# Side-Chain Determinants of a Modelled Minibinder Interface on a Phage Tail Protein

## The target and its site

The target was a phage tail protein from Microbacteriaceae, and the sequence below may be only one of its domains. Such proteins belong to the apparatus with which many phages deliver DNA into bacteria.

Target sequence: MSGRISLLVSRDMRVLVEAVRSLDPEVRKQLRAHTKQVAQPLWKDELAQHTGTRLQNRVLTDTARVSVTDMQITLKTAQVGKVSSGAKASQLAGPAEFGMSPSKTVTQRSRRGRQYTRRMGNVFGPPRRKGYVFFPTVRAAIPRVASLWWQTAYRTIAETIEKAGN

No binding was measured for this document: every structure and every effect described here is a computed prediction.

The site was largely helical. One part ran from Asp12 to Val20 and into a loop at Ser22 to Asp24; the other ran from Arg139 to Gly165. Its surface was mostly greasy, with Trp149, Trp150 and Tyr154 supplying aromatic rings, while Asp12, Arg139 and Arg144 added charge near the edges.

The binder was a 79-residue minibinder that met the target through its helices 1 and 3.

Starting binder sequence: SELKKILKKMKKARELYEEVLDAYEKGDDVDYDKYIEKAEKLKKETEDYEKKDGKYGKLLGDMMDFLLEMIKMMKEMQQ

In each variant below, the edits were made to the reference, meaning the best-ranked design up to that point.

## The middle of helix 1 and the far end of helix 3

The first variant was Tyr17Ala, in helix 1. The tyrosine side chain hydrogen-bonded to the backbone of target Pro143 and lay against target Ala146 and Ser147. Relative to the reference, Tyr17Ala was predicted to bind worse, so the starting design remained the reference. The alanine had no reliably modelled contacts. Its small methyl group can neither form that hydrogen bond nor fill the space of a phenol ring, which probably explains the predicted loss.

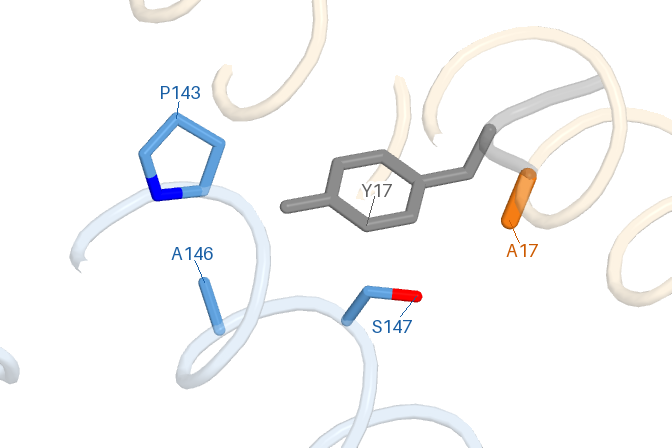
Tyr17Ala with target residues Pro143, Ala146 and Ser147; the old side chain is gray, the new one orange and the target's residues blue. These views use one predicted model apiece and draw its polar contacts as dashes; the text follows the consensus of the predictions, so the two can differ.

The next variant was Met73Leu, near the end of helix 3, where the methionine touched target Ile142. Here Met73Leu was predicted to raise binding, and it became part of the reference. The leucine made only a marginal contact with Ile142, so the contacts do not explain the gain.

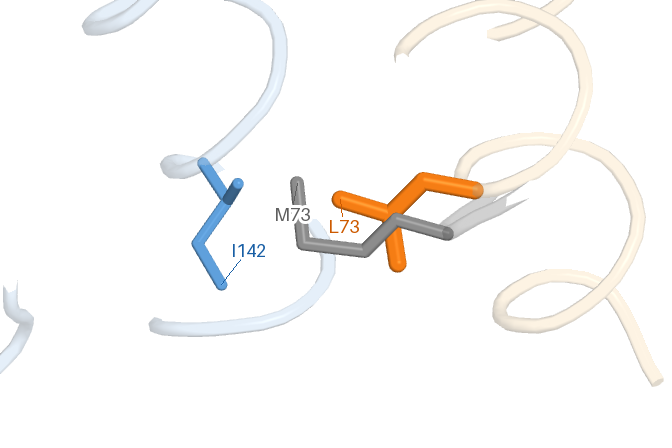
Met73Leu beside target residue Ile142.

Tyr17Phe returned to helix 1, where the tyrosine still hydrogen-bonded to the backbone of target Pro143 and touched target Ser147. Within the binding region of the binder, this edit was predicted to disfavor binding, and the reference was kept. The phenylalanine ring contacted target Ser147 and Trp150, but it had no hydroxyl with which to keep the hydrogen bond. That missing polar group is the likely reason.

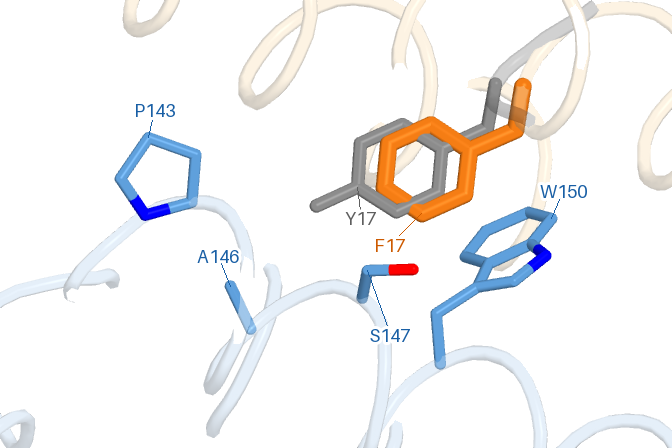
Tyr17Phe with target residues Pro143, Ala146, Ser147 and Trp150.

## The hydrophobic face shared by both helices

Leu7Arg + Leu67Lys changed one residue in each contacting helix. Leu7 lay against target Ala158 and Ile161, while Leu67 made a slight contact with target Trp150. With both edits, the complex was predicted to form far less readily, and neither was kept. No dependable contacts were modelled for either new side chain. Placing two positive charges on a greasy surface is a plausible cause, though the pair cannot be separated.

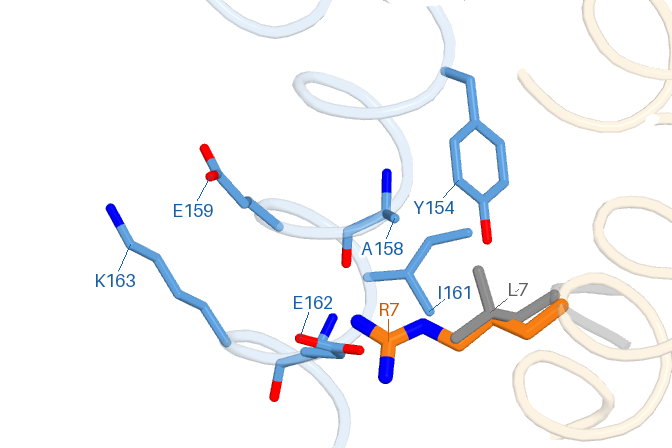
Leu7Arg, laid onto the earlier design's pose, near target residues Tyr154, Ala158, Glu159, Ile161, Glu162 and Lys163.

Leu59Trp + Phe66Met altered two helix 3 positions. Leu59 contacted target Ala19 and Ile157; Phe66 contacted target Met13, Ala146 and Trp150. Scoring placed this variant below the reference, which was left unchanged. The binder shifted in the model. Trp59 reached target Leu23, Asp24, Val27, Ile157 and Thr160, while Met66 touched only target Ala19. The larger side chain at 59 may have forced the shift, but the loss of the ring at 66 could matter as much.

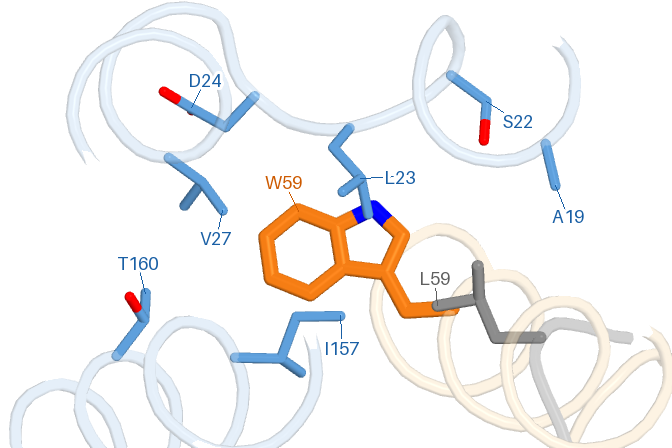
Leu59Trp with target residues Ala19, Ser22, Leu23, Asp24, Val27, Ile157 and Thr160.

Leu59Tyr + Met77Ala began from the same Leu59 contacts, with Met77 lying against target Ile142 and Pro143. The short version: likely worse binding, with neither edit carried forward. Tyr59 touched target Leu23 and Ile157, whereas Ala77 kept only a faint contact with target Arg139. Alanine's small size probably cost some hydrophobic cover, although the share due to each edit is unknown.

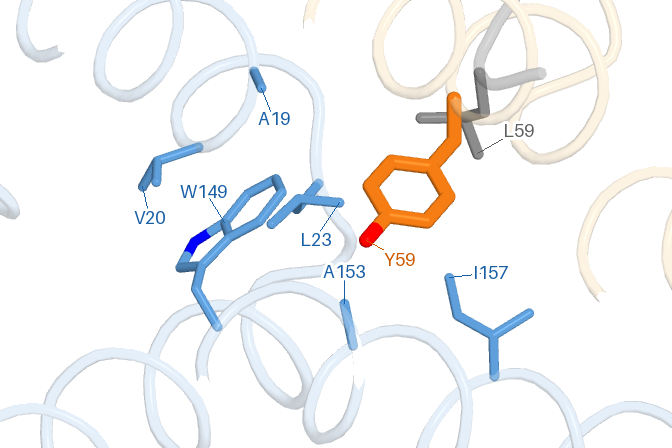
Leu59Tyr with target residues Ala19, Val20, Leu23, Trp149, Ala153 and Ile157.

Phe66Leu tested position 66 alone, where the phenylalanine contacted target Met13, Ala146 and Trp150. Relative to the reference, Phe66Leu was predicted to bind worse, and the phenylalanine was retained. Leu66 contacted target Leu16, Trp149 and Trp150, but binder Met77 lost its contact with target Pro143. A smaller, non-aromatic side chain probably suits this aromatic surface less well.

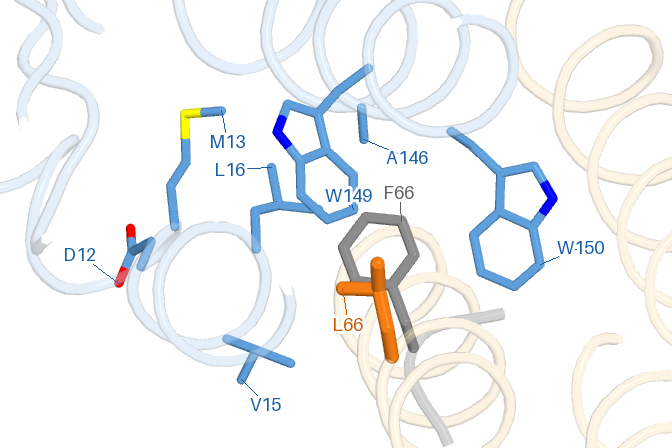
Phe66Leu with target residues Asp12, Met13, Val15, Leu16, Ala146, Trp149 and Trp150.

## Around target Trp150

Arg14Asn + Met70Ile changed both helices. Arg14 lay along target Trp150 and Tyr154, and Met70 touched target Ala146. Here the pair was predicted to raise binding, and both edits joined the reference. Asn14 hydrogen-bonded to target Trp150 and touched Tyr154, while Ile70 contacted Trp150. Binder Tyr17 exchanged its bond to the Pro143 backbone for one to target Ser147. Removing a long, charged side chain from an aromatic surface may have helped, but this variant alone cannot divide the credit.

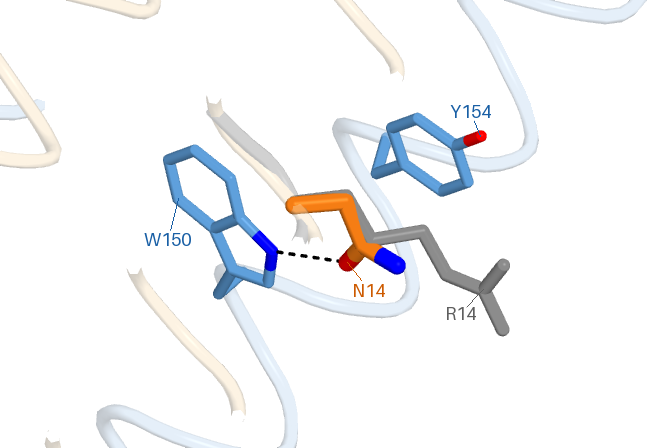
Arg14Asn, with the old binder laid onto the new pose, beside target residues Trp150 and Tyr154.

Asn14Arg reversed one of those edits and left Ile70 in place. The asparagine hydrogen-bonded to target Trp150 and touched target Tyr154. Asn14Arg was predicted to disfavor binding to the target, so Asn14 stayed in the reference. Arg14 again lay against Trp150 and Tyr154, without the hydrogen bond, and binder Ile70 lost its contact with Trp150. Arginine's length and charge probably suit this spot poorly, and Asn14 seems to account for at least part of the earlier predicted gain.

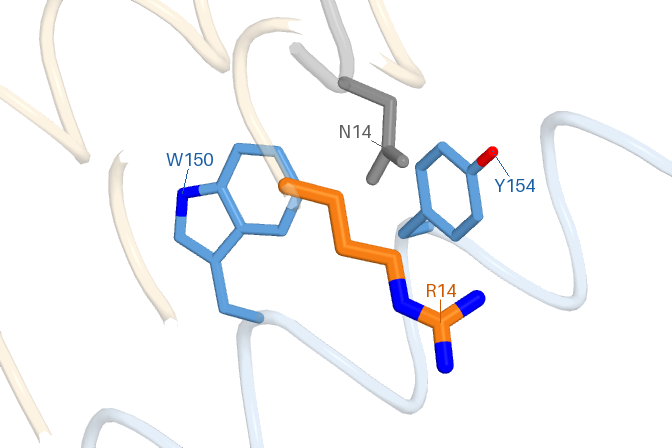
Asn14Arg beside target residues Trp150 and Tyr154.

Glu69Asp + Glu76Asp shortened two acids in helix 3. Glu69 touched target Ala19; Glu76 formed a salt bridge with target Arg11 but sat near the like-charged target Asp12. With both edits, the complex was predicted to form about as readily, and the reference did not change. Neither aspartate held a steady contact with the target. At Glu76, attraction to Arg11 and repulsion from Asp12 may have largely cancelled.

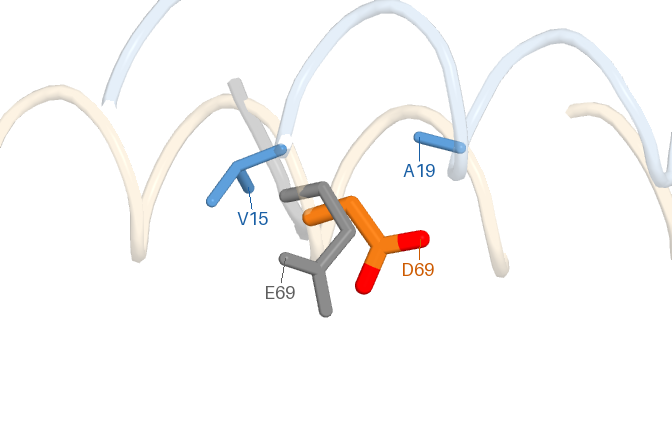
Glu69Asp near target residues Val15 and Ala19.

Asn14His + Glu69Asn started from Asn14 on target Trp150 and Tyr154, and Glu69 on target Ala19. Scoring placed the variant about level with the reference, which was kept. The pose moved. His14 hydrogen-bonded to target Ser147 and Gln151 and lay against Trp150, while Asn69 had no steady contact. Histidine is also polar and can hydrogen-bond, which may be why it was tolerated.

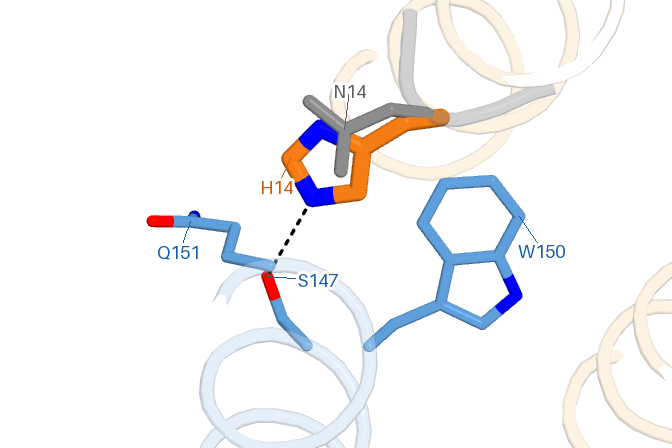
Asn14His, with the old binder laid onto the new pose, beside target residues Ser147, Trp150 and Gln151.

Ile70Tyr replaced the isoleucine that touched target Trp150. The short version: likely much worse binding, and Ile70 was retained. Tyr70 lay against target Pro143 and Ala146 instead, while binder Leu3 and Tyr56 both lost contact with target Ala164. The tyrosine was probably too bulky for this position.

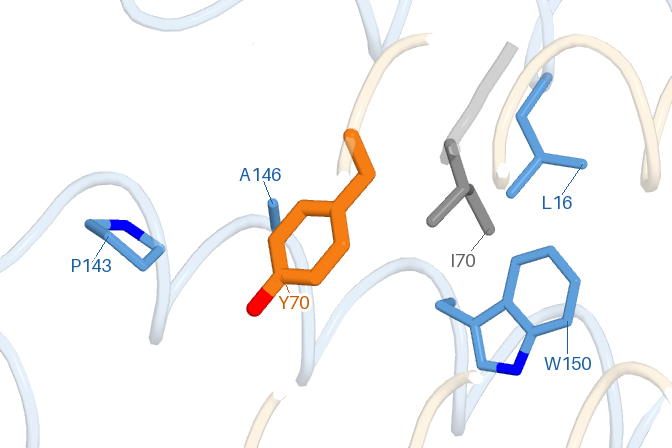
Ile70Tyr with target residues Leu16, Pro143, Ala146 and Trp150.

## The outer positions

Lys58Tyr changed a helix 3 residue that had no steady contact with the target. Relative to the reference, Lys58Tyr was predicted to bind about the same, and it was not adopted. The tyrosine made no steady contact either, which fits the absence of any clear effect.

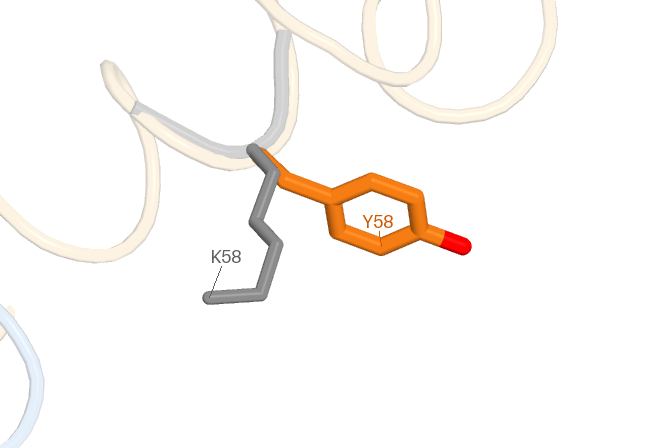
Lys58Tyr, with the old binder laid onto the new pose and no target residue close enough to be drawn.

Leu3Trp + Leu67Ile combined an edit near the start of helix 1 with one in helix 3. Leu3 touched target Ala164, and Leu67 touched target Trp150. Here the pair was predicted to lower binding greatly, and neither edit was kept. Trp3 contacted target Ile161 and Gly165, and Ile67 still met Trp150. However, binder Ile70 lost Trp150 and binder Met63 lost target Ala153. The bulk of tryptophan may have disturbed the fit, but Leu67Ile cannot be excluded as a cause.

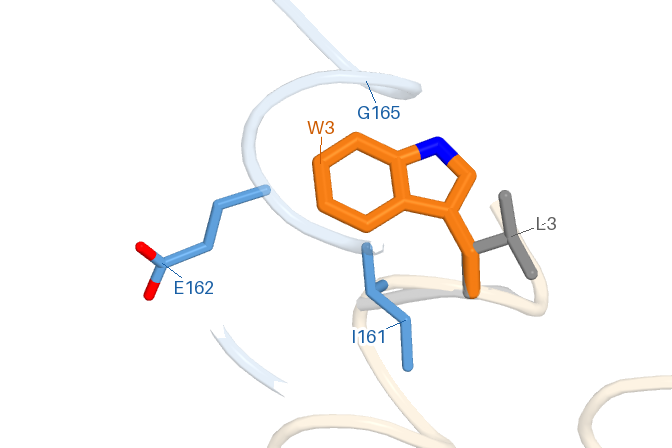
Leu3Trp, with the old binder laid onto the new pose, beside target residues Ile161, Glu162 and Gly165.

Leu3Arg + Asn14Ala began from Leu3 on target Ala164, and Asn14 on target Trp150 and Tyr154. The pair was predicted to have a roughly neutral influence on binding, and the reference stood. In a shifted pose, Arg3 touched target Ile161 and Ala14 touched Trp150. Binder Tyr17 and Tyr24 hydrogen-bonded to the backbones of target Pro143 and Arg139, which may have offset the bond lost at position 14.

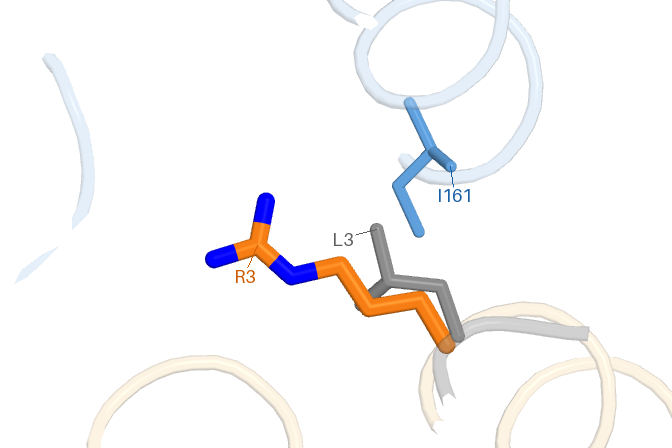
Leu3Arg, with the old binder laid onto the new pose, beside target residue Ile161.

## Target Pro143 and the aromatic surface

Leu21Phe altered a helix 1 residue that only grazed target Ser147. With this edit, the complex was predicted to form more readily, and Phe21 entered the reference. The new ring lay against target Pro143 and Ser147. Its larger hydrophobic surface probably covered the target better.

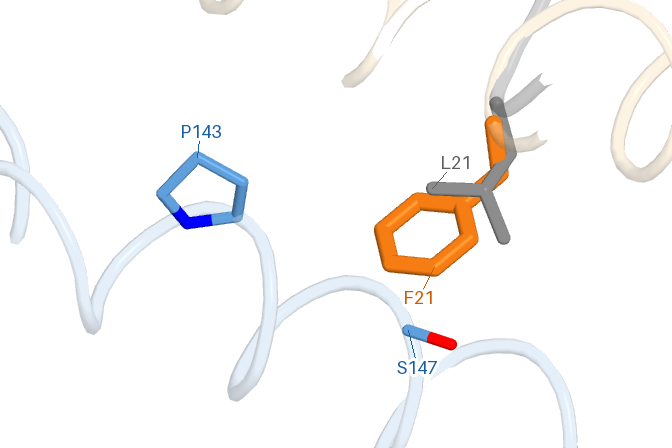
Leu21Phe with target residues Pro143 and Ser147.

Leu59His replaced a helix 3 leucine touching target Asp24 and Ile157. Scoring placed it about level with the reference, and Leu59 was kept. His59 touched the same two residues, consistent with the small predicted effect.

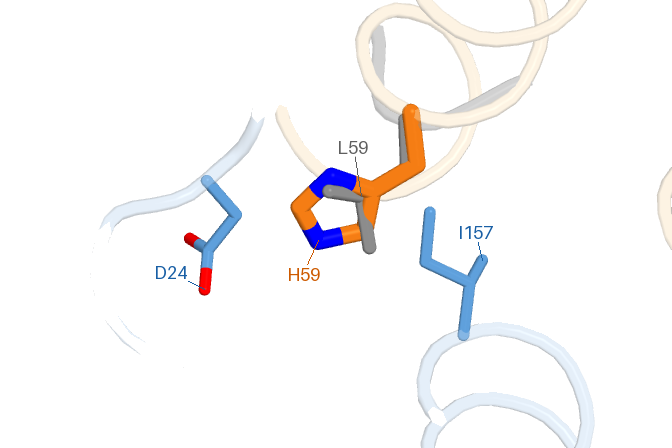
Leu59His with target residues Asp24 and Ile157.

Phe66Leu was tried again, now alongside the adopted edits. The phenylalanine contacted target Ala19, Val20, Leu23, Trp149 and Trp150. The short version: likely worse binding, so Phe66 remained. Leu66 contacted only target Leu16 and Trp150, and binder Leu73 lost target Asp12. The smaller side chain probably left more of the greasy surface uncovered.

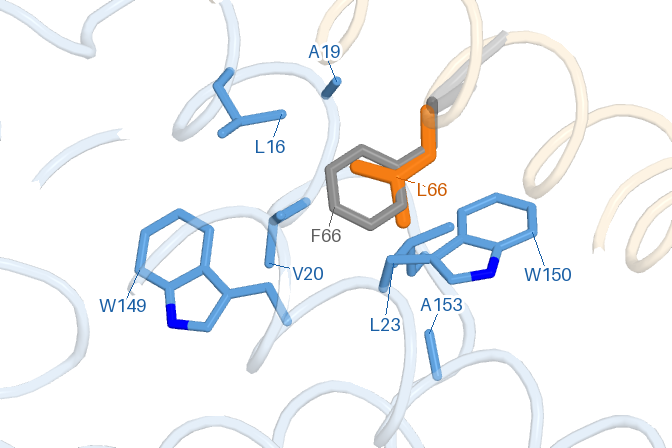
Phe66Leu with target residues Leu16, Ala19, Val20, Leu23, Trp149, Trp150 and Ala153.

The best-ranked design overall carried Arg14Asn + Leu21Phe + Met70Ile + Met73Leu, and was predicted to bind far better than the starting binder.

Final binder sequence: SELKKILKKMKKANELYEEVFDAYEKGDDVDYDKYIEKAEKLKKETEDYEKKDGKYGKLLGDMMDFLLEIIKLMKEMQQ

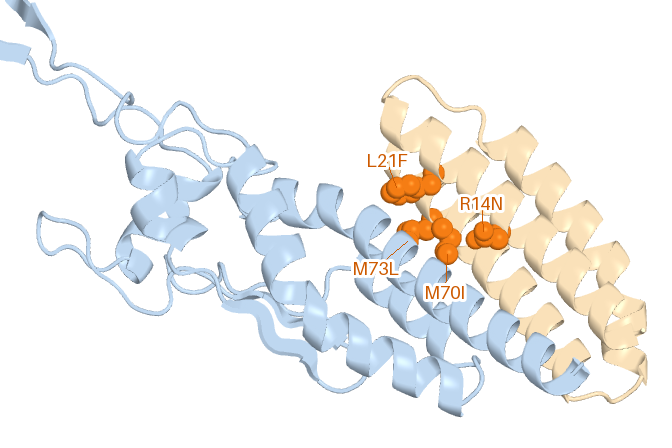
The whole final complex, with the target pale blue, the binder pale orange and the side chains that differ from the start shown as orange spheres.

## What this target wants from a binder

The predictions favored a hydrophobic face built from helices 1 and 3, with a few well-placed polar groups. Position 17 called for tyrosine, whose ring and hydroxyl both appeared useful: neither alanine nor phenylalanine matched it. Position 66 called for phenylalanine, since leucine fell short in two backgrounds. Position 21 favored a large aromatic ring against target Pro143.

Near target Trp150, asparagine outperformed arginine at position 14 in the predictions; histidine and alanine also appeared tolerable there, though each was tested with a second edit. Isoleucine suited position 70 and tyrosine did not. Leucine was preferred over methionine at 73, for reasons the contacts left open.

Leucine served well at 59, where histidine was neutral and the larger aromatics appeared only in weaker pairs. Leucines at 7 and 67 are also sensible to keep, although their edits were never isolated. Position 58 looked permissive, as did 69 and 76, though those two were tested only in pairs.

The predictions advise against placing positive charge on the greasy centre, trimming the side chains that cover it, or forcing bulk into positions that are already well packed.